# Antibody Fv substitutions against a Leucobacter helix-turn-helix protein

Target, a helix-turn-helix protein from Leucobacter (possibly a single domain of it): MLLVRQEIGDVLRDFRLQKGRTLRQVAGDASVALGYLSEVERGQKEASSEILAAVADALDTPLSVILGEVSERLAIVEGLSLPMPSRVPDTVPVELVSGYGSELVTR

Starting Fv, with VH and VL each numbered sequentially: VH: EVKLVESGGGLVKPGGSLKLSCAASGFSINEFLMSWVRQTPEKRLEWVVSIGVAGDPKYLDSVKGRFTVSRDNARNILYLQMTSLRSEDTAMYFCARDGYDDDTDLDALDVWGAGTSVTVSS VL: DVLMTQTPLSLPVSLGDQASISCRSSQTLLRSNGDSDLDWFLQKPGQSPKLLIYKASNRFSGVPDRFSGSGSGTDFTLKISRVEAEDLGVYYCFQSLQYPYTFGGGTKLEIK

A model of the two together, with the target as the first chain:
């Protein structure tokens, strides 16, 4: 069985690193324990909806964007869509980016 | 200095109970996922249980219902309460920390104690 | 359960030789972010296991650069470029992707 908590953790970590933030900074901004956020990012703990929203806010990223990326990764593993040629196309296709930062563009 | 020291092992008959302790120093156990790992007489390593920062332990199926992990955060001690012990539980029991570090991307059992011996024999 | 198979079970070497230890998992250890959840430990005689390599290829702090890990997915290798006396012991691979977490059976590195 595919573990959703692992994909959520990977996505949160990828967004955090993309924004140049440390685990300590995000945990502090989200008011969660550093160790708890570490467990969430490593897929060892399922974040509650409240924690997930707080972390999304700390990352200055809409929760819908985060969940959209999780959905995309799950769909690939489930065989429902072809792997994207560029897994970083939140910057690609950048030619389609609106007035938002590339991280906020819906795919 | 980051350190883990196990105690409480010994010789016990099948069906008996023991409570293992793991005293931590140099860090707070309430900030890390903590684990018990055992080594059989055949030198096979076997993960037994992990407990997260907020609780929520995960057990090896063969010990579930018989072993209980807990923490005393004030004393900085991790416990393993073992009941209904069987001969196959005979092992050296290690306490281990699941360490993390942003800079090196560390995510592994980085600190181990020296272990405490448990022998289950009639 | 993820079965971890190590080869060889025993590896006799001379000091200064290169040593190579294999670990194969019954399921992929690859996460979507490209990391493989495979760690290597060394247990020296009379000691507890000590972390050497994490995420397949990252050397833990203080581990000499003669140790290197490689591989991804299901096939992993630990290499020691020049074996020294302090490298003797049993090497274990370990997966932490899926419960129950599982170790390989171990490879004993010994001087012939």
């Amino acid at each position: 069985m595919l573990l959703v908590r692992q994909e959520i953790g990977d996505v949160l970590r990828d967004f955090r690193l993309q924004k140049g933030r440390t685990l300590r900074q995000v945990a502090g901004d989200a008011s969660v324990a550093l160790g708890y956020l570490s467990e969430v990012e490593r897929g060892q703990k399922e974040a509650s909806s409240e924690i997930l929203a707080a972390v999304a806010d700390a990352l200055d990223t809409p929760l819908s964007v985060i969940l959209g990326e999780v959905s995309e990764r799950l769909a690939i593993v489930e065989g429902l869509s072809l792997p994207m040629p560029s897994r970083v196309p939140d910057t690609v296709p950048v030619e389609l980016v609106s007035g938002y930062g590339s991280e906020l563009v819906t795919r | 200095e980051v350190k883990l020291v196990e105690s409480g092992g010994g010789l016990v008959k099948p069906g008996g109970s023991l409570k293992l302790s793991c005293a931590a120093s140099g860090f707070s156990i309430n900030e890390f996922l903590m684990s018990w790992v055992r080594q059989t007489p055949e030198k096979r390593l076997e993960w037994v249980v992990s407990i997260g920062v907020a609780g929520d332990p995960k057990y090896l199926d063969s010990v579930k219902g018989r072993f209980t992990v807990s923490r005393d955060n004030a004393r900085n001690i991790l416990y393993l309460q073992m009941t209904s012990l069987r001969s196959e539980d005979t092992a050296m029991y290690f306490c281990a920390r699941d360490g993390y570090d942003d800079d090196t991307d560390l995510d592994a059992l980085d600190v181990w104690g020296a272990g405490t011996s448990v022998t289950v024999s009639s | 359960d993820v079965l971890m198979t190590q080869t060889p079970l025993s590896l006799p070497v001379s000091l200064g030789d290169q040593a190579s230890i294999s670990c194969r998992s019954s399921q992929t250890l690859l996460r979507s972010n490209g990391d493989s959840d495979l760690d290597w430990f060394l247990q020296k005689p009379g000691q507890s296991p000590k972390l050497l390599i994490y995420k397949a290829s990252n050397r833990f702090s203080g581990v000499p650069d003669r140790f290197s890990g490689s591989g991804s997915g299901t096939d992993f290798t630990l290499k020691i470029s020049r074996v020294e006396a302090e490298d003797l012991g049993v090497y274990y691979c370990f997966q932490s992707l899926q419960y129950p977490y599982t170790f390989g059976g171990g490879t004993k590195l010994e001087i012939k």

All structures and effects described here came from a structure prediction model rather than measurement, and may not reflect real binding.

## 1. VH Y100D

VH Tyr100, in CDR-H3, packed against Leu23, Leu34, Gly35 and Ser38 in the target's helices. With aspartate in its place, predicted binding fell sharply. The model could not place the complex reliably, probably because a short, charged side chain was a poor cover for this largely nonpolar patch.

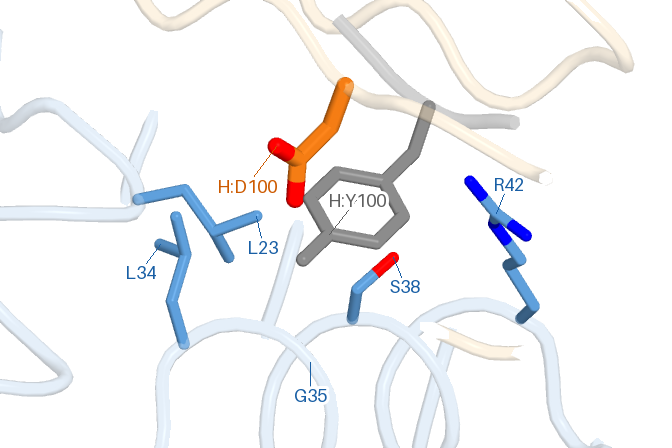
VH Y100D beside target Leu23, Leu34, Gly35 and Ser38, with the old side chain gray, the new one orange and target residues blue. Dashes in these pictures mark polar contacts in a single prediction; the description keeps to bonds found in a majority of the models.

## 2. VH D98K and VL R31K/Y101R

VH Asp98 formed a salt bridge with target Arg42. VL Arg31, in CDR-L1, packed and paired with target Asp10 and hydrogen-bonded to the Arg42 backbone, while VL Tyr101 only grazed target Gln44. This design was predicted to bind far more loosely than the parent, the starting Fv. No dependable binding mode emerged. Reversing the charge beside Arg42 may have caused repulsion, but the substitutions were not tested separately.

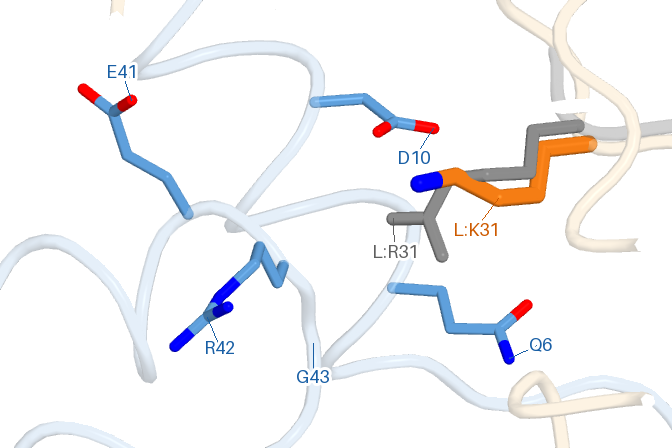
VL R31K beside target Asp10, Glu41 and Arg42.

## 3. VH Y100V and VL R31N/Y101G

These substitutions shortened VH Tyr100 on the target's Leu23–Leu34 patch, VL Arg31 at target Asp10, and VL Tyr101 at the fringe of target Gln44. Together they greatly weakened modelled binding. The orientation of the Fv became uncertain. Lost ring packing and a lost salt bridge were both plausible causes.

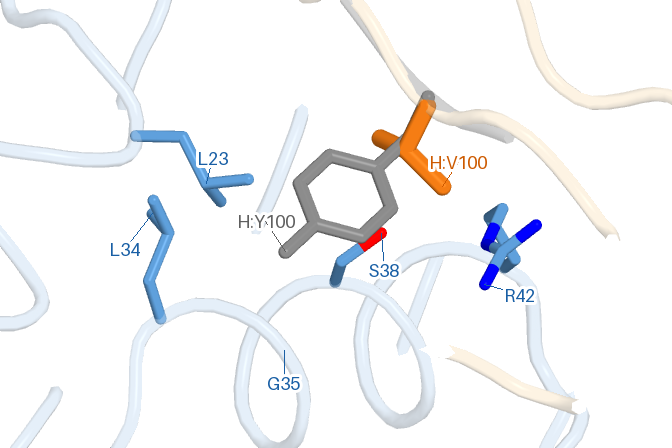
VH Y100V laid onto the parent's pose, with target Leu23, Leu34, Gly35 and Ser38.

## 4. VH Y100L

Leucine alone replaced the VH Tyr100 ring that lay against target Leu23, Leu34, Gly35 and Ser38. Predicted binding deteriorated severely, and the complex could not be modelled with confidence. Hydrophobicity was apparently not enough: a branched side chain may lie less closely than a flat ring over the helix surface at Gly35.

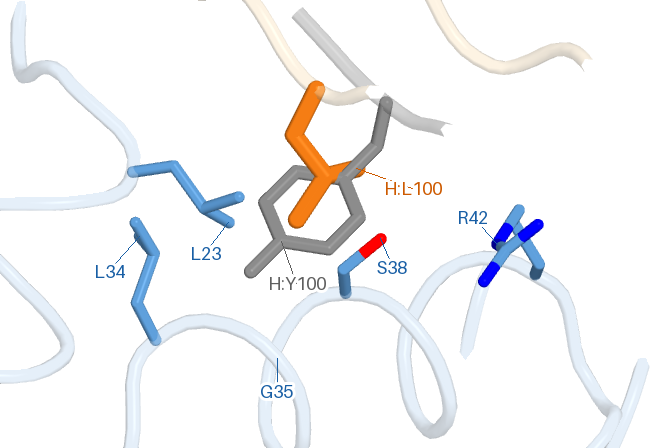
VH Y100L beside target Leu23, Leu34, Gly35 and Ser38.

## 5. VL N33G

VL Asn33, in CDR-L1, packed against target Asp10. With glycine there, predicted binding rose sharply, and this design became the parent. VL Gly33 only brushed target Asp10, Asp14 and Arg73, while VH Tyr100 gained a hydrogen bond to the target Gly35 backbone. Removing the side chain may have relieved crowding or let the loop settle more comfortably.

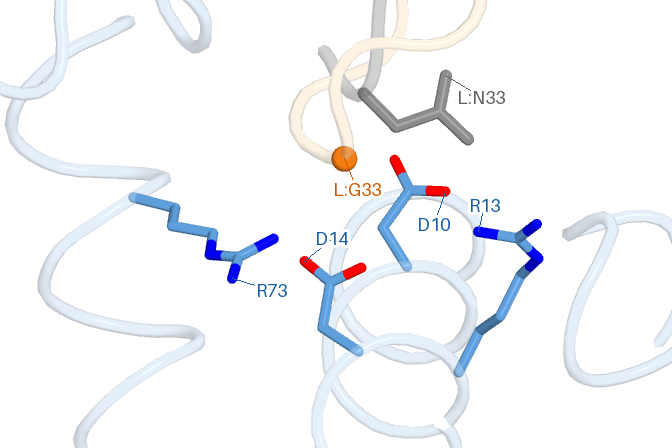
VL N33G beside target Asp10, Asp14 and Arg73.

## 6. VH D107Q

VH Asp107, in CDR-H3, packed against target Arg42 and formed a salt bridge with it. The glutamine design was predicted to bind more tightly and became the new parent. VH Gln107 kept the packing without the salt bridge, so the contacts did not explain the gain. Arg42 already had a partner in VH Asp98, and a neutral amide may have been less costly to bury than another carboxylate.

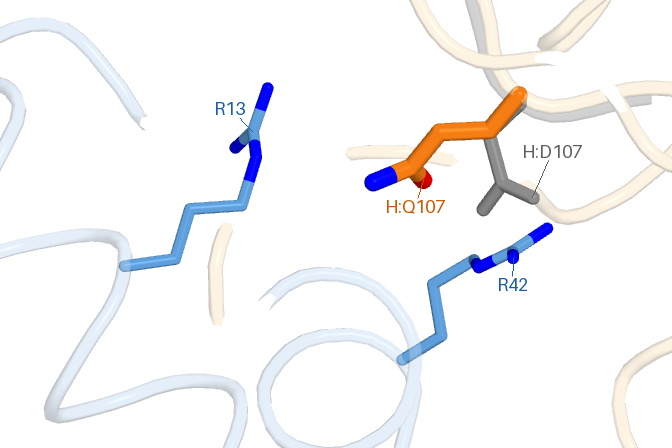
VH D107Q beside target Arg13 and Arg42.

## 7. VH D102N

VH Asp102, in CDR-H3, packed against target Thr22 and Leu23 and hydrogen-bonded to the backbone of Leu23 and Arg24. Changing it to asparagine greatly weakened predicted binding. VH Asn102 kept the Thr22 and Arg24 contacts but lost Leu23, against which VH Tyr100 now packed. Leu23 and Arg24 begin a helix, where exposed backbone NH groups and the helix dipole probably favored a carboxylate over an amide.

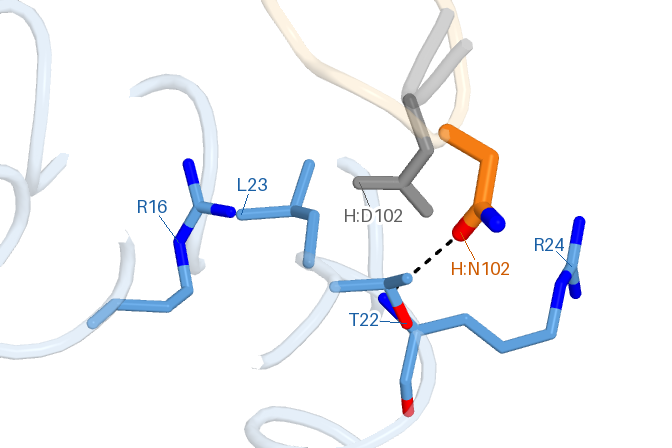
VH D102N beside target Thr22, Leu23 and Arg24.

## 8. VL S32K

VL Ser32, in CDR-L1, hydrogen-bonded to target Glu7, Asp10 and Arg73, and its backbone also bonded to Asp10. After substitution with lysine, computed binding deteriorated greatly, leaving no trustworthy model of the complex. Despite the acidic neighbors, lysine was probably too long for the site and may have been repelled by Arg73.

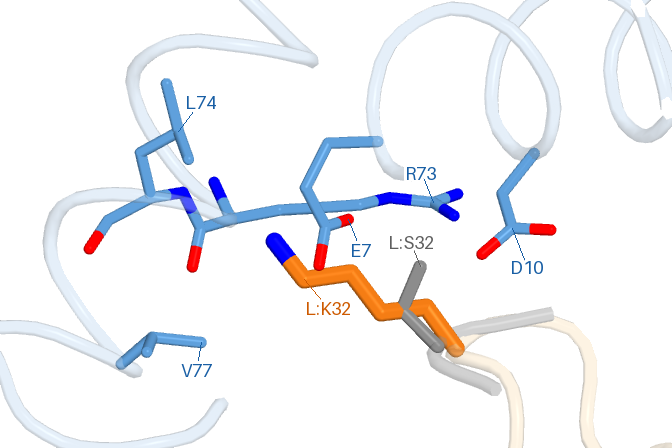
VL S32K laid onto the parent's pose, with target Glu7, Asp10 and Arg73.

## 9. VL G33P

VL Gly33 lay in light contact with target Asp10, Asp14 and Arg73. With proline, predicted binding dropped steeply, and the Fv found no reliable placement. Proline restricts the backbone and lacks an amide hydrogen, so it may have distorted the loop carrying VL Arg31 and Ser32.

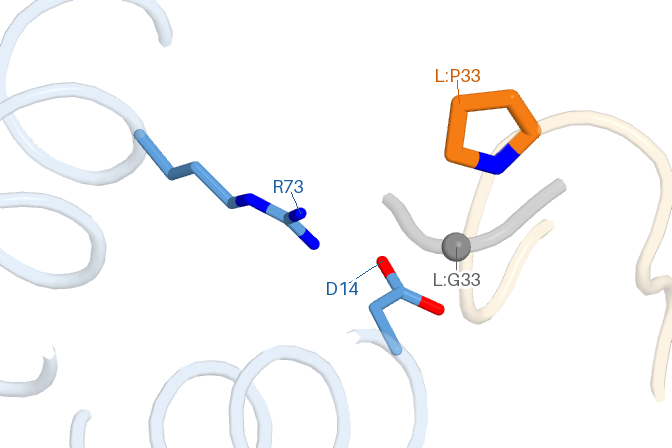
VL G33P laid onto the parent's pose, with target Asp14 and Arg73.

## 10. VH L33H

VH Leu33, in CDR-H1, packed against target Glu39 and Gln44. The histidine design was predicted to be on par with the parent and was not carried forward. VH His33 kept that packing and added a hydrogen bond to Glu39. Elsewhere, VH Asp98 bonded to target Gln44, VL Ser96 bonded to Arg42 and VH Tyr100 packed against Leu23, while VH Ala54 lost contact with target Tyr36. The new polar contacts may only have repaid the cost of displacing water.

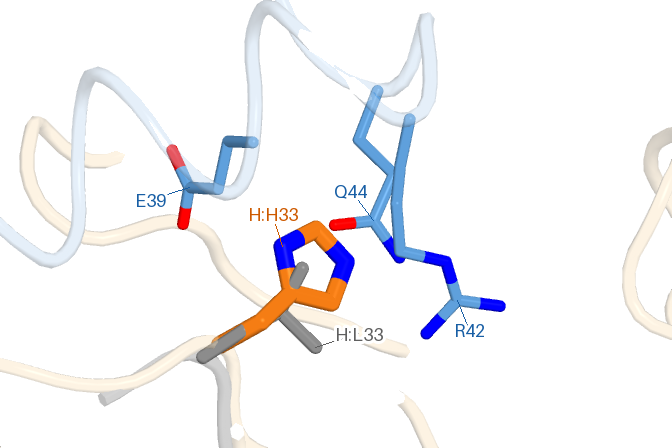
VH L33H beside target Glu39, Arg42 and Gln44.

## 11. VH D102F

Phenylalanine replaced VH Asp102, which rested against target Thr22 and Leu23 and bonded to the Leu23 and Arg24 backbone. The substitution severely weakened modelled binding, and no convincing complex was obtained. A bulky ring could not accept those hydrogen bonds, again suggesting that this helix end favored a small anion.

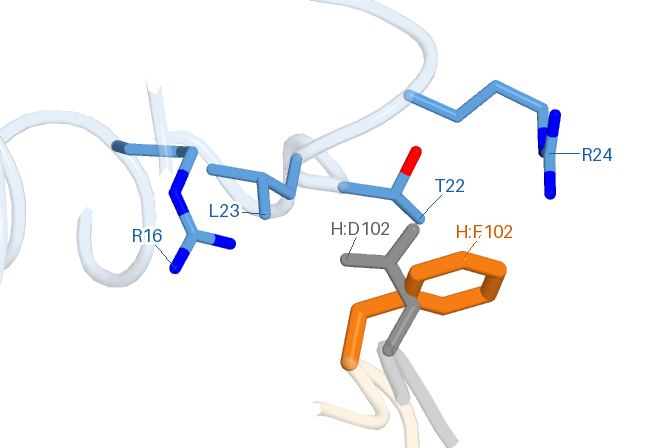
VH D102F beside target Thr22, Leu23 and Arg24.

## 12. VH Q107E and VL R31K/G33N

VH Gln107 packed against target Arg42, and VL Gly33 skimmed target Asp10, Asp14 and Arg73. VL Arg31 paired with Asp10, packed against it and Arg42, and bonded to the backbone of target Gln6, Glu41 and Arg42. Predicted binding deteriorated greatly after the combined substitution, and the binding mode was unresolved. The design restored an acid at VH 107 and asparagine at VL 33, both less favored earlier, while lysine lacked arginine's broad hydrogen-bonding group. Any of these could have contributed.

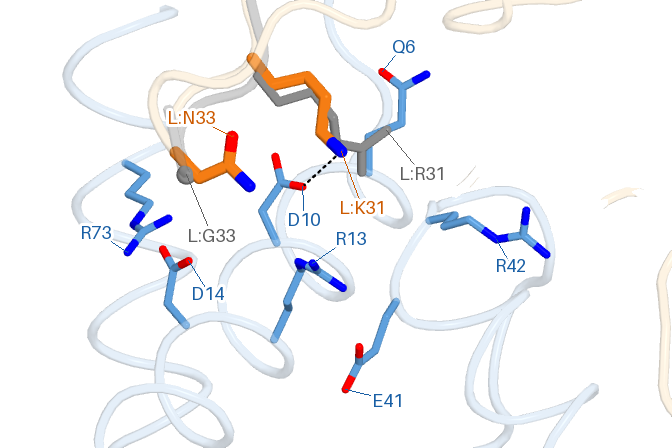
VL R31K/G33N beside target Gln6, Asp10, Asp14, Arg42 and Arg73.

## 13. VL G33S

Serine replaced VL Gly33, which made only glancing contact with target Asp10, Asp14 and Arg73. Predicted binding stayed about level, and the parent was retained. VL Ser33 packed against Asp10, as the original asparagine had. The position therefore seemed to need a small, accommodating residue rather than glycine specifically.

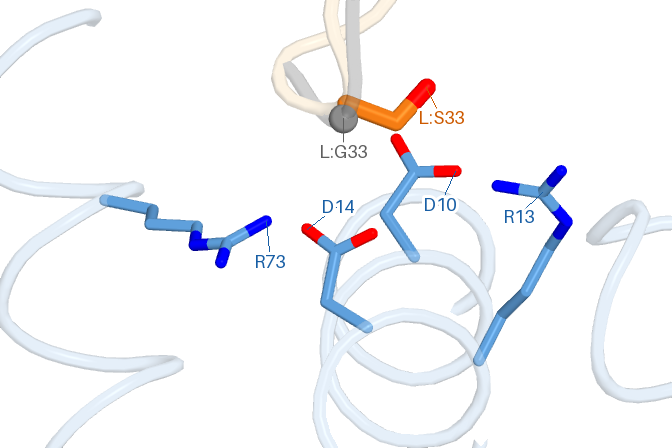
VL G33S beside target Asp10, Asp14 and Arg73.

## 14. VH N30S/Y100F/D105N

VH Asn30, in CDR-H1, had no persistent target contact. In CDR-H3, Tyr100 packed against target Leu34, Gly35 and Ser38 and bonded to the Gly35 backbone, and Asp105 formed a salt bridge with target Arg13. This design was predicted to bind more tightly and became the parent.

The Fv shifted on the target. VH Ser30 still made no steady contact, while VH Phe100 covered target Leu23, Leu34, Gly35 and Ser38. VH Asn105 packed against target Leu23, Ser38 and Arg42 and hydrogen-bonded to Ser38 and Glu41. The backbones of VH Asp102, Asp103 and Thr104 gained bonds to target Leu23, Arg16 and Arg13, respectively. Losses included the VH Asp98–Arg42 salt bridge, VH Asp102 packing on Leu23 and the VL Arg31 bond to Glu41. A neutral residue at VH 105 may have let the loop sit closer to Glu41, although no single substitution could be credited.

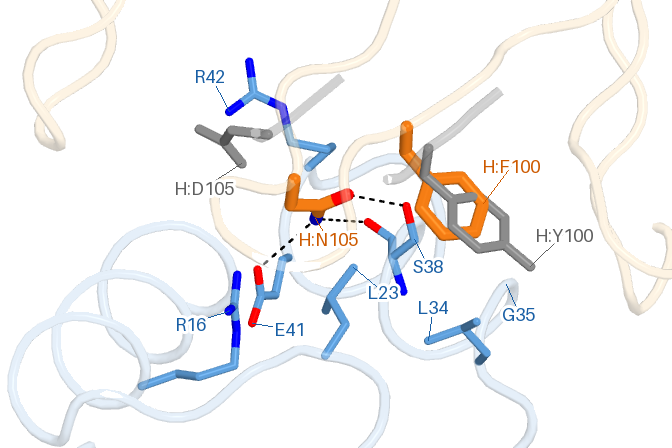
VH Y100F/D105N beside target Leu23, Leu34, Ser38, Glu41 and Arg42.

## 15. VL D37W

VL Asp37, in CDR-L1, formed a salt bridge with target Arg42. Tryptophan there weakened predicted binding. VL Trp37 packed against Arg42 and the Fv moved: VH Asp98 regained its salt bridge to Arg42, and VL Arg31 engaged target Gln6. However, VH Gln107 lost its bonds to target Ser38, and VH Ala54 left Tyr36. The large ring apparently did not make up for the lost charge and the disturbed fit.

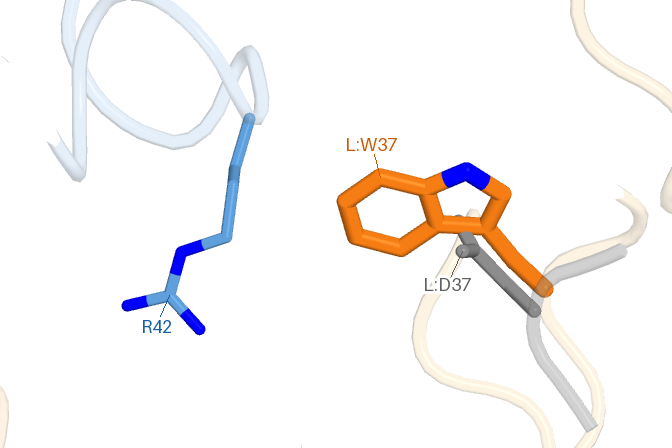
VL D37W beside target Arg42.

## 16. VH T104N/Q107E and VL R31T

VH Thr104 bonded through its backbone to target Arg13, and VH Gln107 bonded to target Ser38 and Gln44 while packing against Arg42. VL Arg31 paired with target Asp10 and bonded to the Arg42 backbone, despite lying near that residue's positive charge. Computed binding deteriorated greatly after these substitutions, and the complex had no well-defined arrangement. Threonine probably could not replace the arginine's reach or charge, and glutamate could not donate hydrogen bonds as glutamine did, but their effects were not separated.

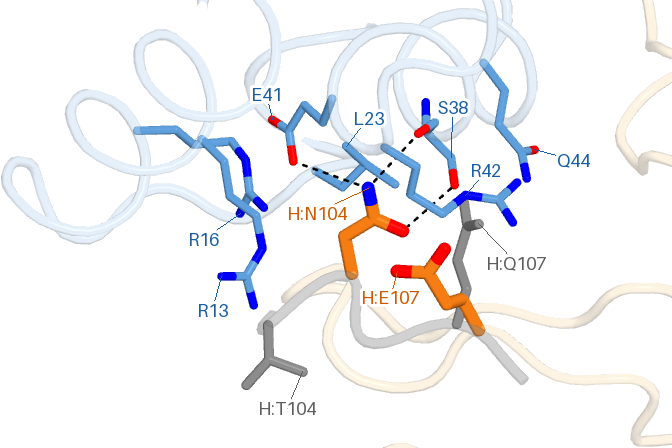
VH T104N/Q107E beside target Arg13, Ser38, Arg42 and Gln44.

## Final design and the target's preferences

Design 14 was the best overall, carrying VH N30S/Y100F/D105N/D107Q and VL N33G. Its interface was modelled confidently, and its predicted binding was far stronger than that of the starting Fv.

Final sequence: VH: EVKLVESGGGLVKPGGSLKLSCAASGFSISEFLMSWVRQTPEKRLEWVVSIGVAGDPKYLDSVKGRFTVSRDNARNILYLQMTSLRSEDTAMYFCARDGFDDDTNLQALDVWGAGTSVTVSS VL: DVLMTQTPLSLPVSLGDQASISCRSSQTLLRSGGDSDLDWFLQKPGQSPKLLIYKASNRFSGVPDRFSGSGSGTDFTLKISRVEAEDLGVYYCFQSLQYPYTFGGGTKLEIK

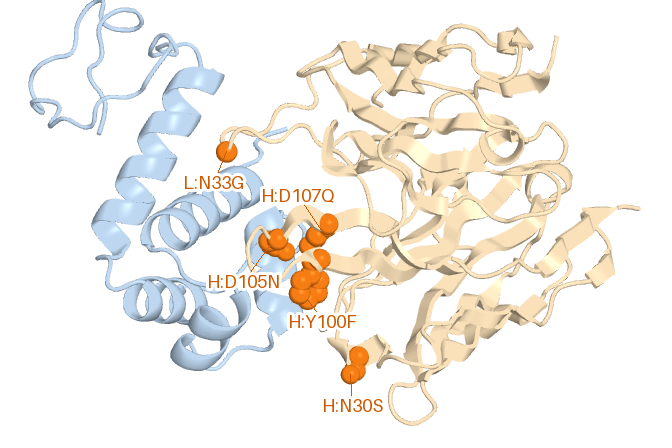
The final complex, with the target pale blue, the Fv pale orange and side chains that differ from the start as orange spheres.

The predictions favored an interface carried mainly by CDR-H3 and CDR-L1. In CDR-H3, they favored an aromatic ring at VH 100 over target Leu23, Leu34 and Gly35, and aspartate at VH 102 against the Leu23–Arg24 backbone. Neutral amides suited VH 107 and probably VH 105, near target Ser38 and Arg42. VH 33 accepted leucine or histidine.

In CDR-L1, the predictions favored serine at VL 32 among target Glu7, Asp10 and Arg73, glycine or serine at VL 33, and aspartate at VL 37 opposite Arg42. Arginine at VL 31, facing Asp10, appeared worth keeping, although it was only replaced alongside other substitutions.

The predictions argued against nonaromatic residues at VH 100, loss of the carboxylate at VH 102, bulk at VL 32 or VL 37, and proline or asparagine at VL 33. An acid at VH 107 was also disfavored even though it could pair with target Arg42, suggesting that fit mattered more than adding every available salt bridge.